The target was inosine-5'-monophosphate dehydrogenase from Bacteroidota.

Target sequence: MRIQVKDFMSSPVTTATEESSVQEIRTLMKENGIHAIPIISYSEDSAQVEMIIRGIVTATDINKEVHDNTTVKDIMTYTSVHVVHIDSSAQSAAKMMLRHKVHHIIAMHEGKIKGMISSLDFVKLVAEYSLE

Starting nanobody, numbered sequentially along the chain: QVQLQESGGGLVQPGGSLRLSCAASGFTIRDDIMSWVRQAPGEGREWVSSIVVGFDLKYYADSVKGRFTIARDNVKNTLYLLMDSLKSDDTAVYYCARQLDFDDYDSWGQGTQVTVSS

The predicted pose of the binder on its target:
């Protein structure tokens, strides 16, 4: 049986904007028990509204002496953003995490964010399945 | 049926530039992750660049960062690879591909030859 990203991803996904403060991000992470938040905006230049991923903020990015008033735009990373399709295998998601040395991956379907995969999601998956 | 057709290859001098195109039919690239992969004579396939088309998220191999730009035109359903500062090591057949899974592609074009020679 092939386990797909959609079978164990965390959903729905909490997002924020470039104008969000670090204080808001810390609150969102604490209240939702999460450690990464995609930063998005929406395009208004086309006939259709398009979601644009601007970056990602992780607990590591804000865990130390980053001031609460710091704007997310100043600390987010674009190069740490990685995406898989919700129909991708769990193995492929794991390989992407290892290849790019990241602990969070965005899951997409039809150009939309549908979920997140974290290292903890893999721990939960292993805990629920016997690996004998 | 899914089809990918590359064009824009050719012979160019070192330091030169080329723009490759990949016309897609049978699916909408906006919904997919698209990649450029190249293969030099006698070598295995080498991943060059990928784009999550709907989010305009772009990724590059270390060997091409700063020289190559992946781009898309959702209206024309077309993927591009803009290649600058070409080197002899860039000589290869360049393929456009749709990513099915990580490092796994379900559709390939026929390829376009890029030759960089002095």

All structures were modelled, and whether an edit strengthened, weakened or maintained binding was decided by computation, not measurement.

## Round 1: D31R

The binder's D31, in CDR1, rested against target E110. D31R was predicted to leave the stability of the complex about unchanged, so the starting design remained the incumbent. The arginine formed a salt bridge with E110, but CDR2 lost contacts with target I53, Y78 and H82, which may have cancelled the benefit.

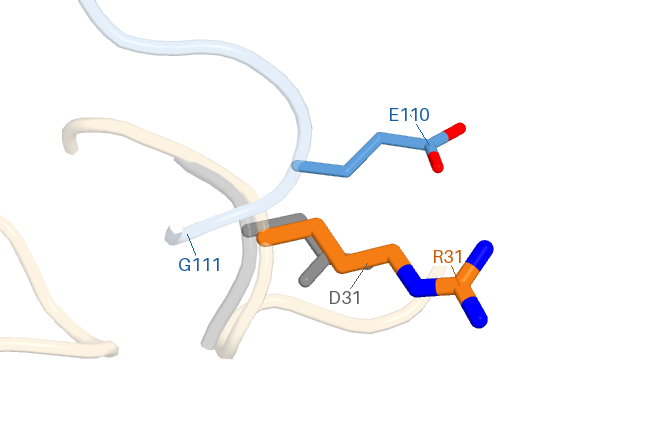
D31R beside target E110 and G111, with the old side chain gray, the new one orange and target residues blue. Dashes in these pictures mark polar contacts in a single prediction; the description keeps to bonds found in a majority of the models.

## Round 2: R30S and D103Q

In the binder, R30 grazed target Q48 and E50, while D103 in CDR3 formed a salt bridge with target R99. Together, R30S and D103Q were predicted to destabilize the complex greatly. The variant could not be placed reliably. Loss of the charge pair was a plausible cause, though neither edit was tested alone.

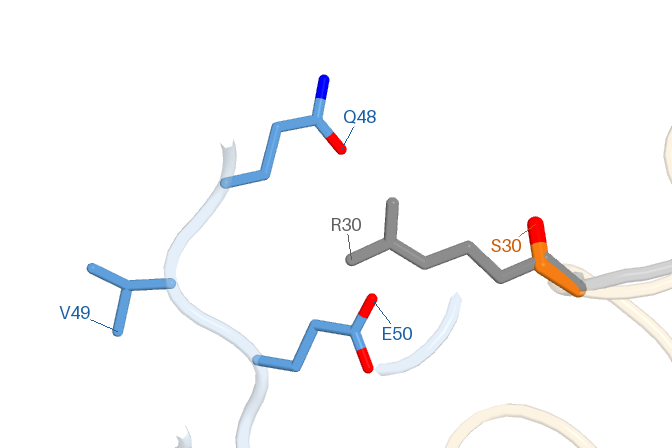
R30S near target Q48, V49 and E50, with the variant overlaid on the incumbent's pose.

## Round 3: K58T and D103G

K58T changed a CDR2 residue with a backbone hydrogen bond to target Y78, and D103G removed the partner of target R99. The prediction was a less stable complex. No trustworthy pose emerged, but the missing acid or a looser CDR3 could have contributed.

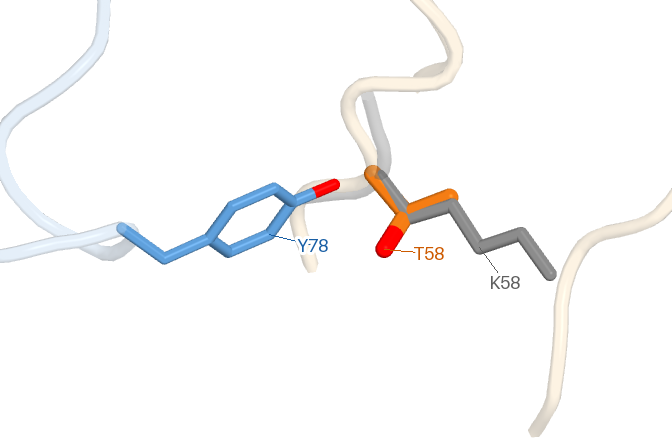
K58T near target Y78, with the variant overlaid on the incumbent's pose.

## Round 4: D31H and G54A

Binder D31 lay against target E110, and G54 in CDR2 only brushed target M51. D31H with G54A was predicted to stabilize the complex, and both edits entered the incumbent. H31 kept the E110 contact and A54 met target G111, although binder Y59 stopped packing against target V81. Removing an acid beside E110 may have helped, as may the added methyl group, but their effects could not be separated.

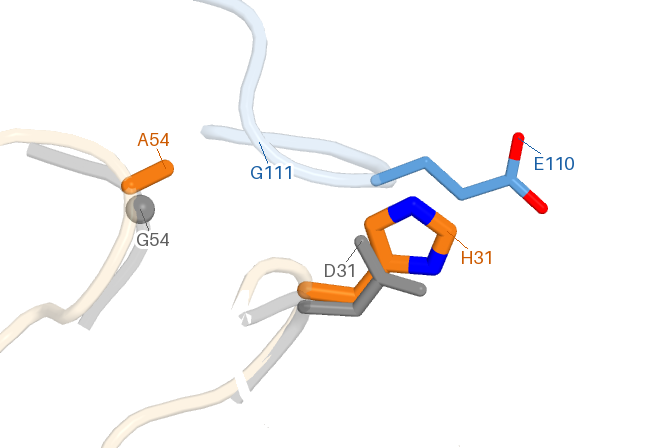
D31H and G54A with target E110 and G111.

## Round 5: V52F and F55M

In CDR2, V52 touched target V83 and M108, while F55 nestled among those two and target M51, I53, G111, K112 and I113. Strong destabilization was predicted for V52F with F55M, and no dependable pose was found. Extra bulk at 52 might have crowded this largely hydrophobic patch, and methionine might have filled it less well than a ring.

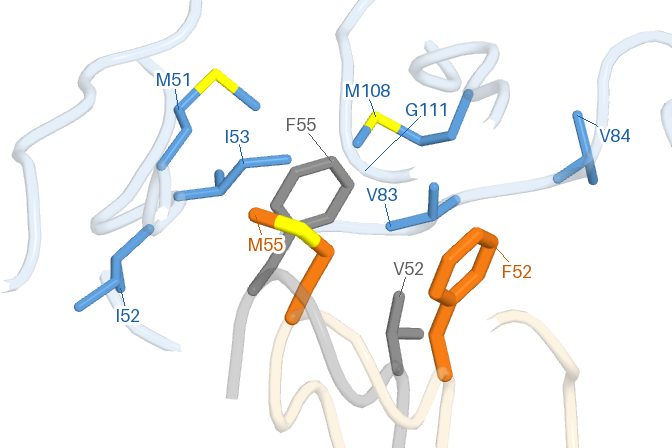
V52F and F55M among target residues including M51, I53, V83 and M108.

## Round 6: L100E

L100 in CDR3 made only glancing contact with target H85 and S88. L100E was predicted to destabilize the complex and was dropped. The glutamate skimmed the same two residues, so the contacts did not explain the result.

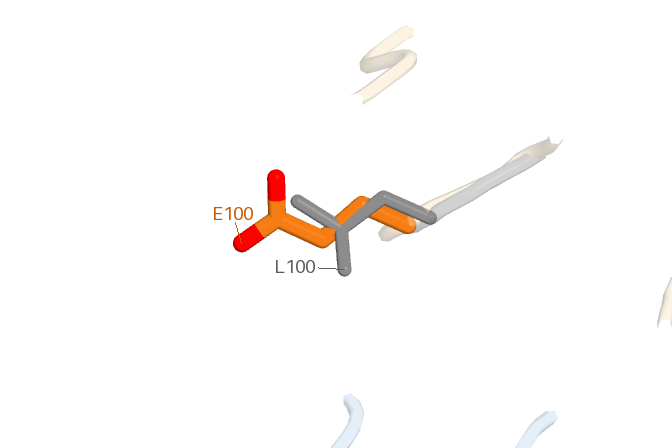
L100E, with no target residue close enough to be drawn.

## Round 7: I33R and F102M

The binder's I33 leaned on target M108, and its F102 lay along a target helix at S92, K95, M96 and R99. Combining I33R and F102M gave a complex predicted to be less stable. R33 only grazed target V83, and M102 kept just M96 and R99, although binder D101 gained packing against S92. Reduced hydrophobic contact at either site could have been responsible.

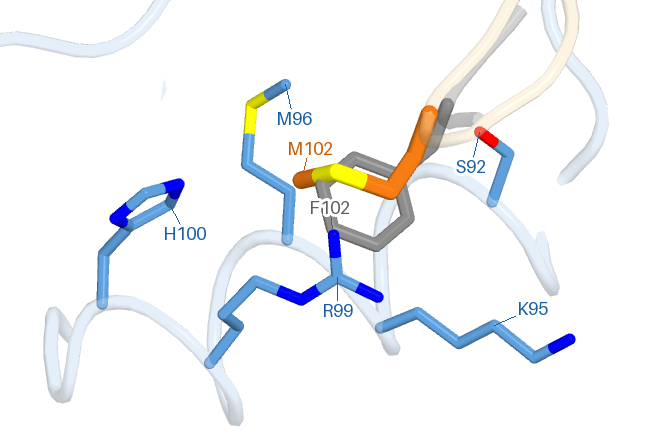
F102M against target S92, K95, M96, R99 and H100.

## Round 8: L57I

L57 in CDR2 touched target I53, Y78 and V81. Predicted to stabilize the complex, L57I was carried forward. The isoleucine settled against target V83, and contacts shifted elsewhere. Binder R30 reached target E50, and binder F55 and Y59 gained hydrogen bonds to target Y78 and H82, respectively. Meanwhile, binder I33, F55 and K58 lost their respective contacts with target M108, I113 and Y78. Branching closer to the backbone may have seated the loop better on the target's strands.

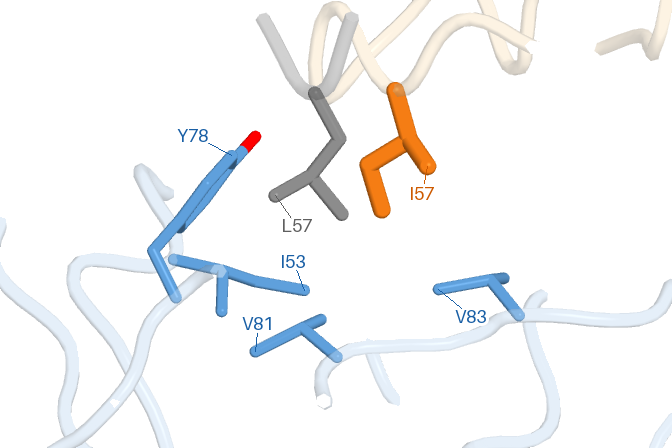
L57I with target I53, Y78, V81 and V83.

## Round 9: D32Y

D32 in CDR1 scarcely reached target M108. The complex was predicted to be stabilized by D32Y, which joined the incumbent. The tyrosine itself only brushed target H85 and M108, but binder L100 gained a backbone hydrogen bond to target S88, and binder D101 packed against target S92. The benefit may therefore have been indirect, through the positioning of CDR3.

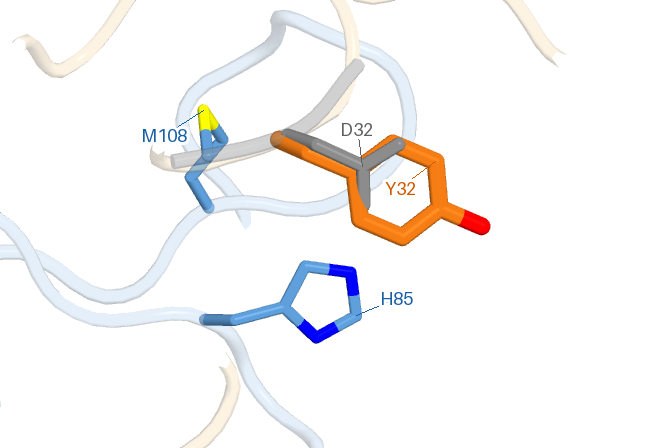
D32Y near target H85 and M108.

## Round 10: F55E

Binder F55 now sat against target I53, V83, M108 and K112, with a backbone hydrogen bond to Y78. F55E was predicted to destabilize the complex severely. The variant had no reliable pose, probably because a charged group was a poor substitute for a ring in such nonpolar surroundings.

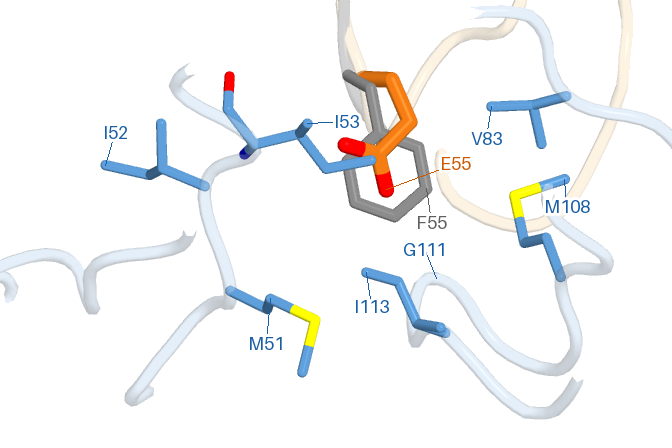
F55E near target I53, V83, M108 and their neighbors, with the variant overlaid on the incumbent's pose.

## Round 11: L100E

By this point, binder L100 packed against target D87 as well as bonding to S88. L100E brought a large predicted loss of stability. The glutamate touched target H85 but lay close to the negative D87, and binder D101 and F102 lost their contacts with target S92. Charge repulsion in a more closely seated loop could explain why the penalty exceeded that in round 6.

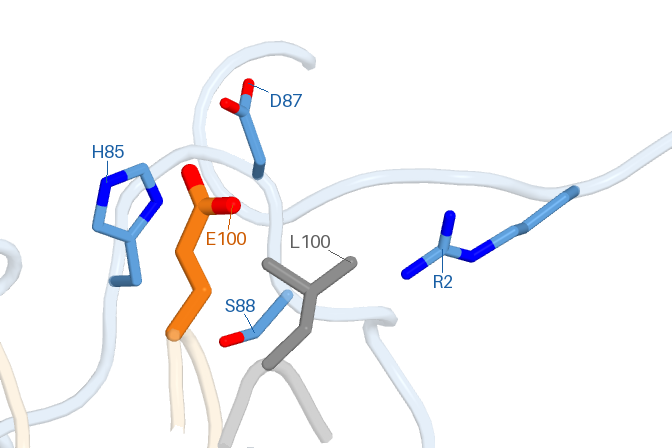
L100E with target R2, H85, D87 and S88.

## Round 12: I57Y

The incumbent's I57 contacted target V81 and V83. I57Y was predicted to destabilize the complex sharply. The tyrosine kept only V81, and binder F55 lost its bond to target Y78. Binder Y59 traded target H82 and H100 for a hydrogen bond to the V81 backbone. The ring was probably too large for a space that suited isoleucine.

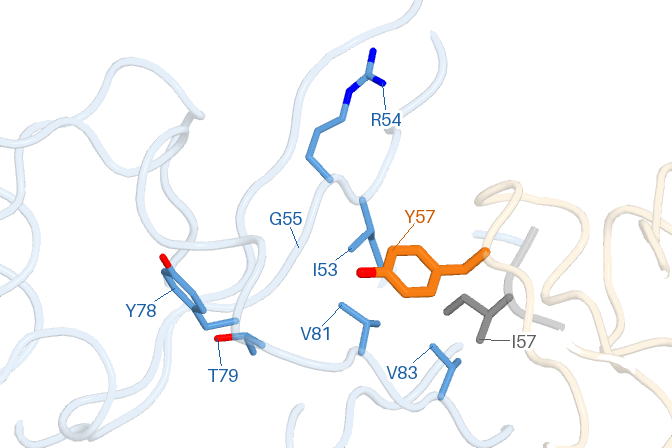
I57Y among target residues including I53, Y78, V81 and V83.

## Round 13: F102N

Binder F102 covered target S92, K95, M96 and R99 and made a backbone hydrogen bond to S92. With F102N, the predicted stability of the complex fell. Asparagine touched only S92, while binder L100 lost its bond to target S88 and binder D101 its packing on S92. A short polar side chain apparently could not span this helical face.

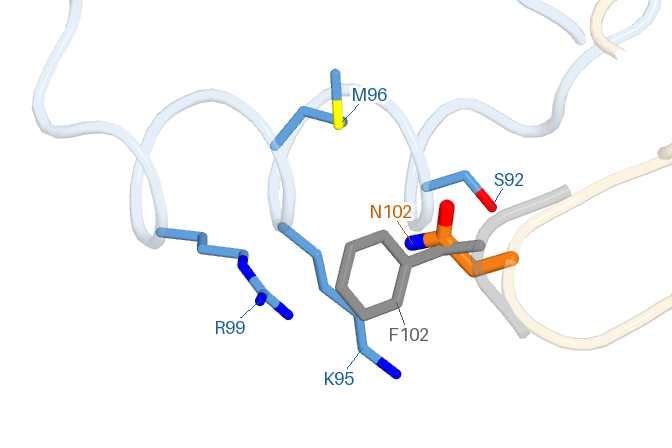
F102N against target S92, K95, M96 and R99.

## Round 14: F55Y

F55Y added a hydroxyl to the binder ring that lay against target I53, V83, M108 and K112. It was predicted to destabilize the complex greatly. The tyrosine kept most of that packing and even hydrogen-bonded to the backbone of target G111, K112 and I113, but CDR3 lost the same L100 and D101 contacts as in round 13. Burying the hydroxyl may have cost more than those bonds repaid, or shifted the binder.

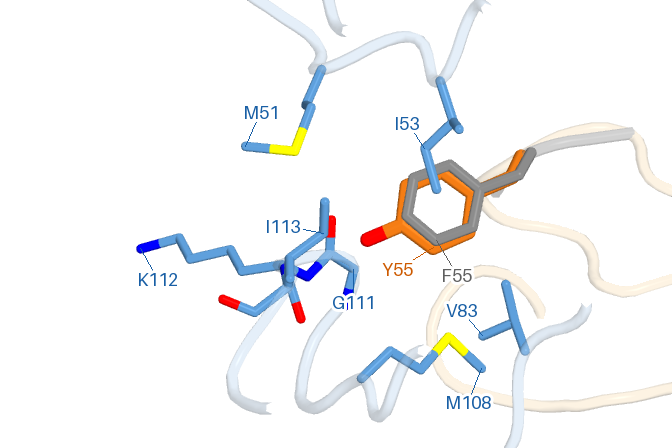
F55Y with target residues including I53, V83, M108, G111, K112 and I113.

## Round 15: R30S and H31D

Binder R30 by now formed a salt bridge with target E50, and binder H31 rested on target E110. R30S with H31D was predicted to leave the complex far less stable, so the incumbent stood. No credible pose was obtained. The pair made CDR1 more negative beside two target glutamates, a likely liability, though each edit's share remained unknown.

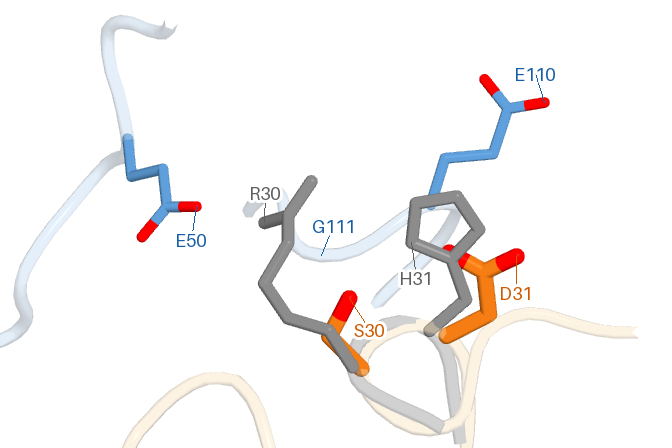
R30S and H31D near target E50, E110 and G111, with the variant overlaid on the incumbent's pose.

## What the predictions favored

The best design carried D31H, D32Y, G54A and L57I, and its confidently modelled complex was predicted to be far more stable than the starting one.

Final sequence: QVQLQESGGGLVQPGGSLRLSCAASGFTIRHYIMSWVRQAPGEGREWVSSIVVAFDIKYYADSVKGRFTIARDNVKNTLYLLMDSLKSDDTAVYYCARQLDFDDYDSWGQGTQVTVSS

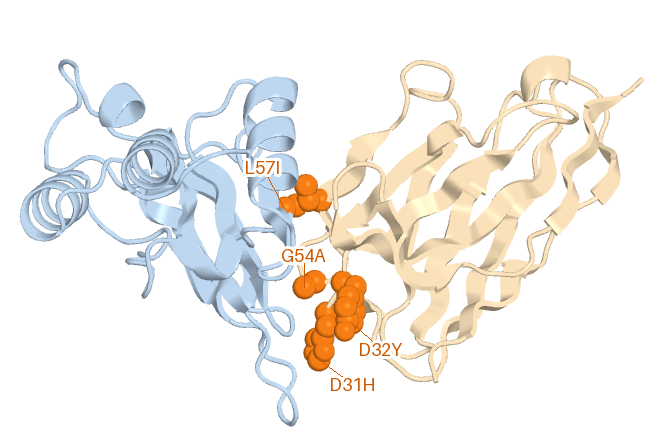
The whole final complex, with the target pale blue, the binder pale orange and side chains that differ from the start as orange spheres.

The predictions favored two phenylalanine anchors on the binder: F55 in the patch around target I53, V83 and M108, and F102 along the target helix from S92 to R99. Compact nonpolar residues surrounded F55 at binder positions 52, 54 and 57, with isoleucine beating both leucine and tyrosine at 57. Tyrosine was preferred to aspartate at 32 despite little direct contact.

Polar contacts completed the modelled interface, pairing binder R30, Y59 and D101 with target E50, H82 and R2, respectively. Keeping binder R30, H31 and D103 looked prudent, although that evidence came from paired edits. The predictions argued against polar or charged groups at binder position 55, extra bulk at 57, a small polar residue at 102, and an acid in place of L100 beside target D87.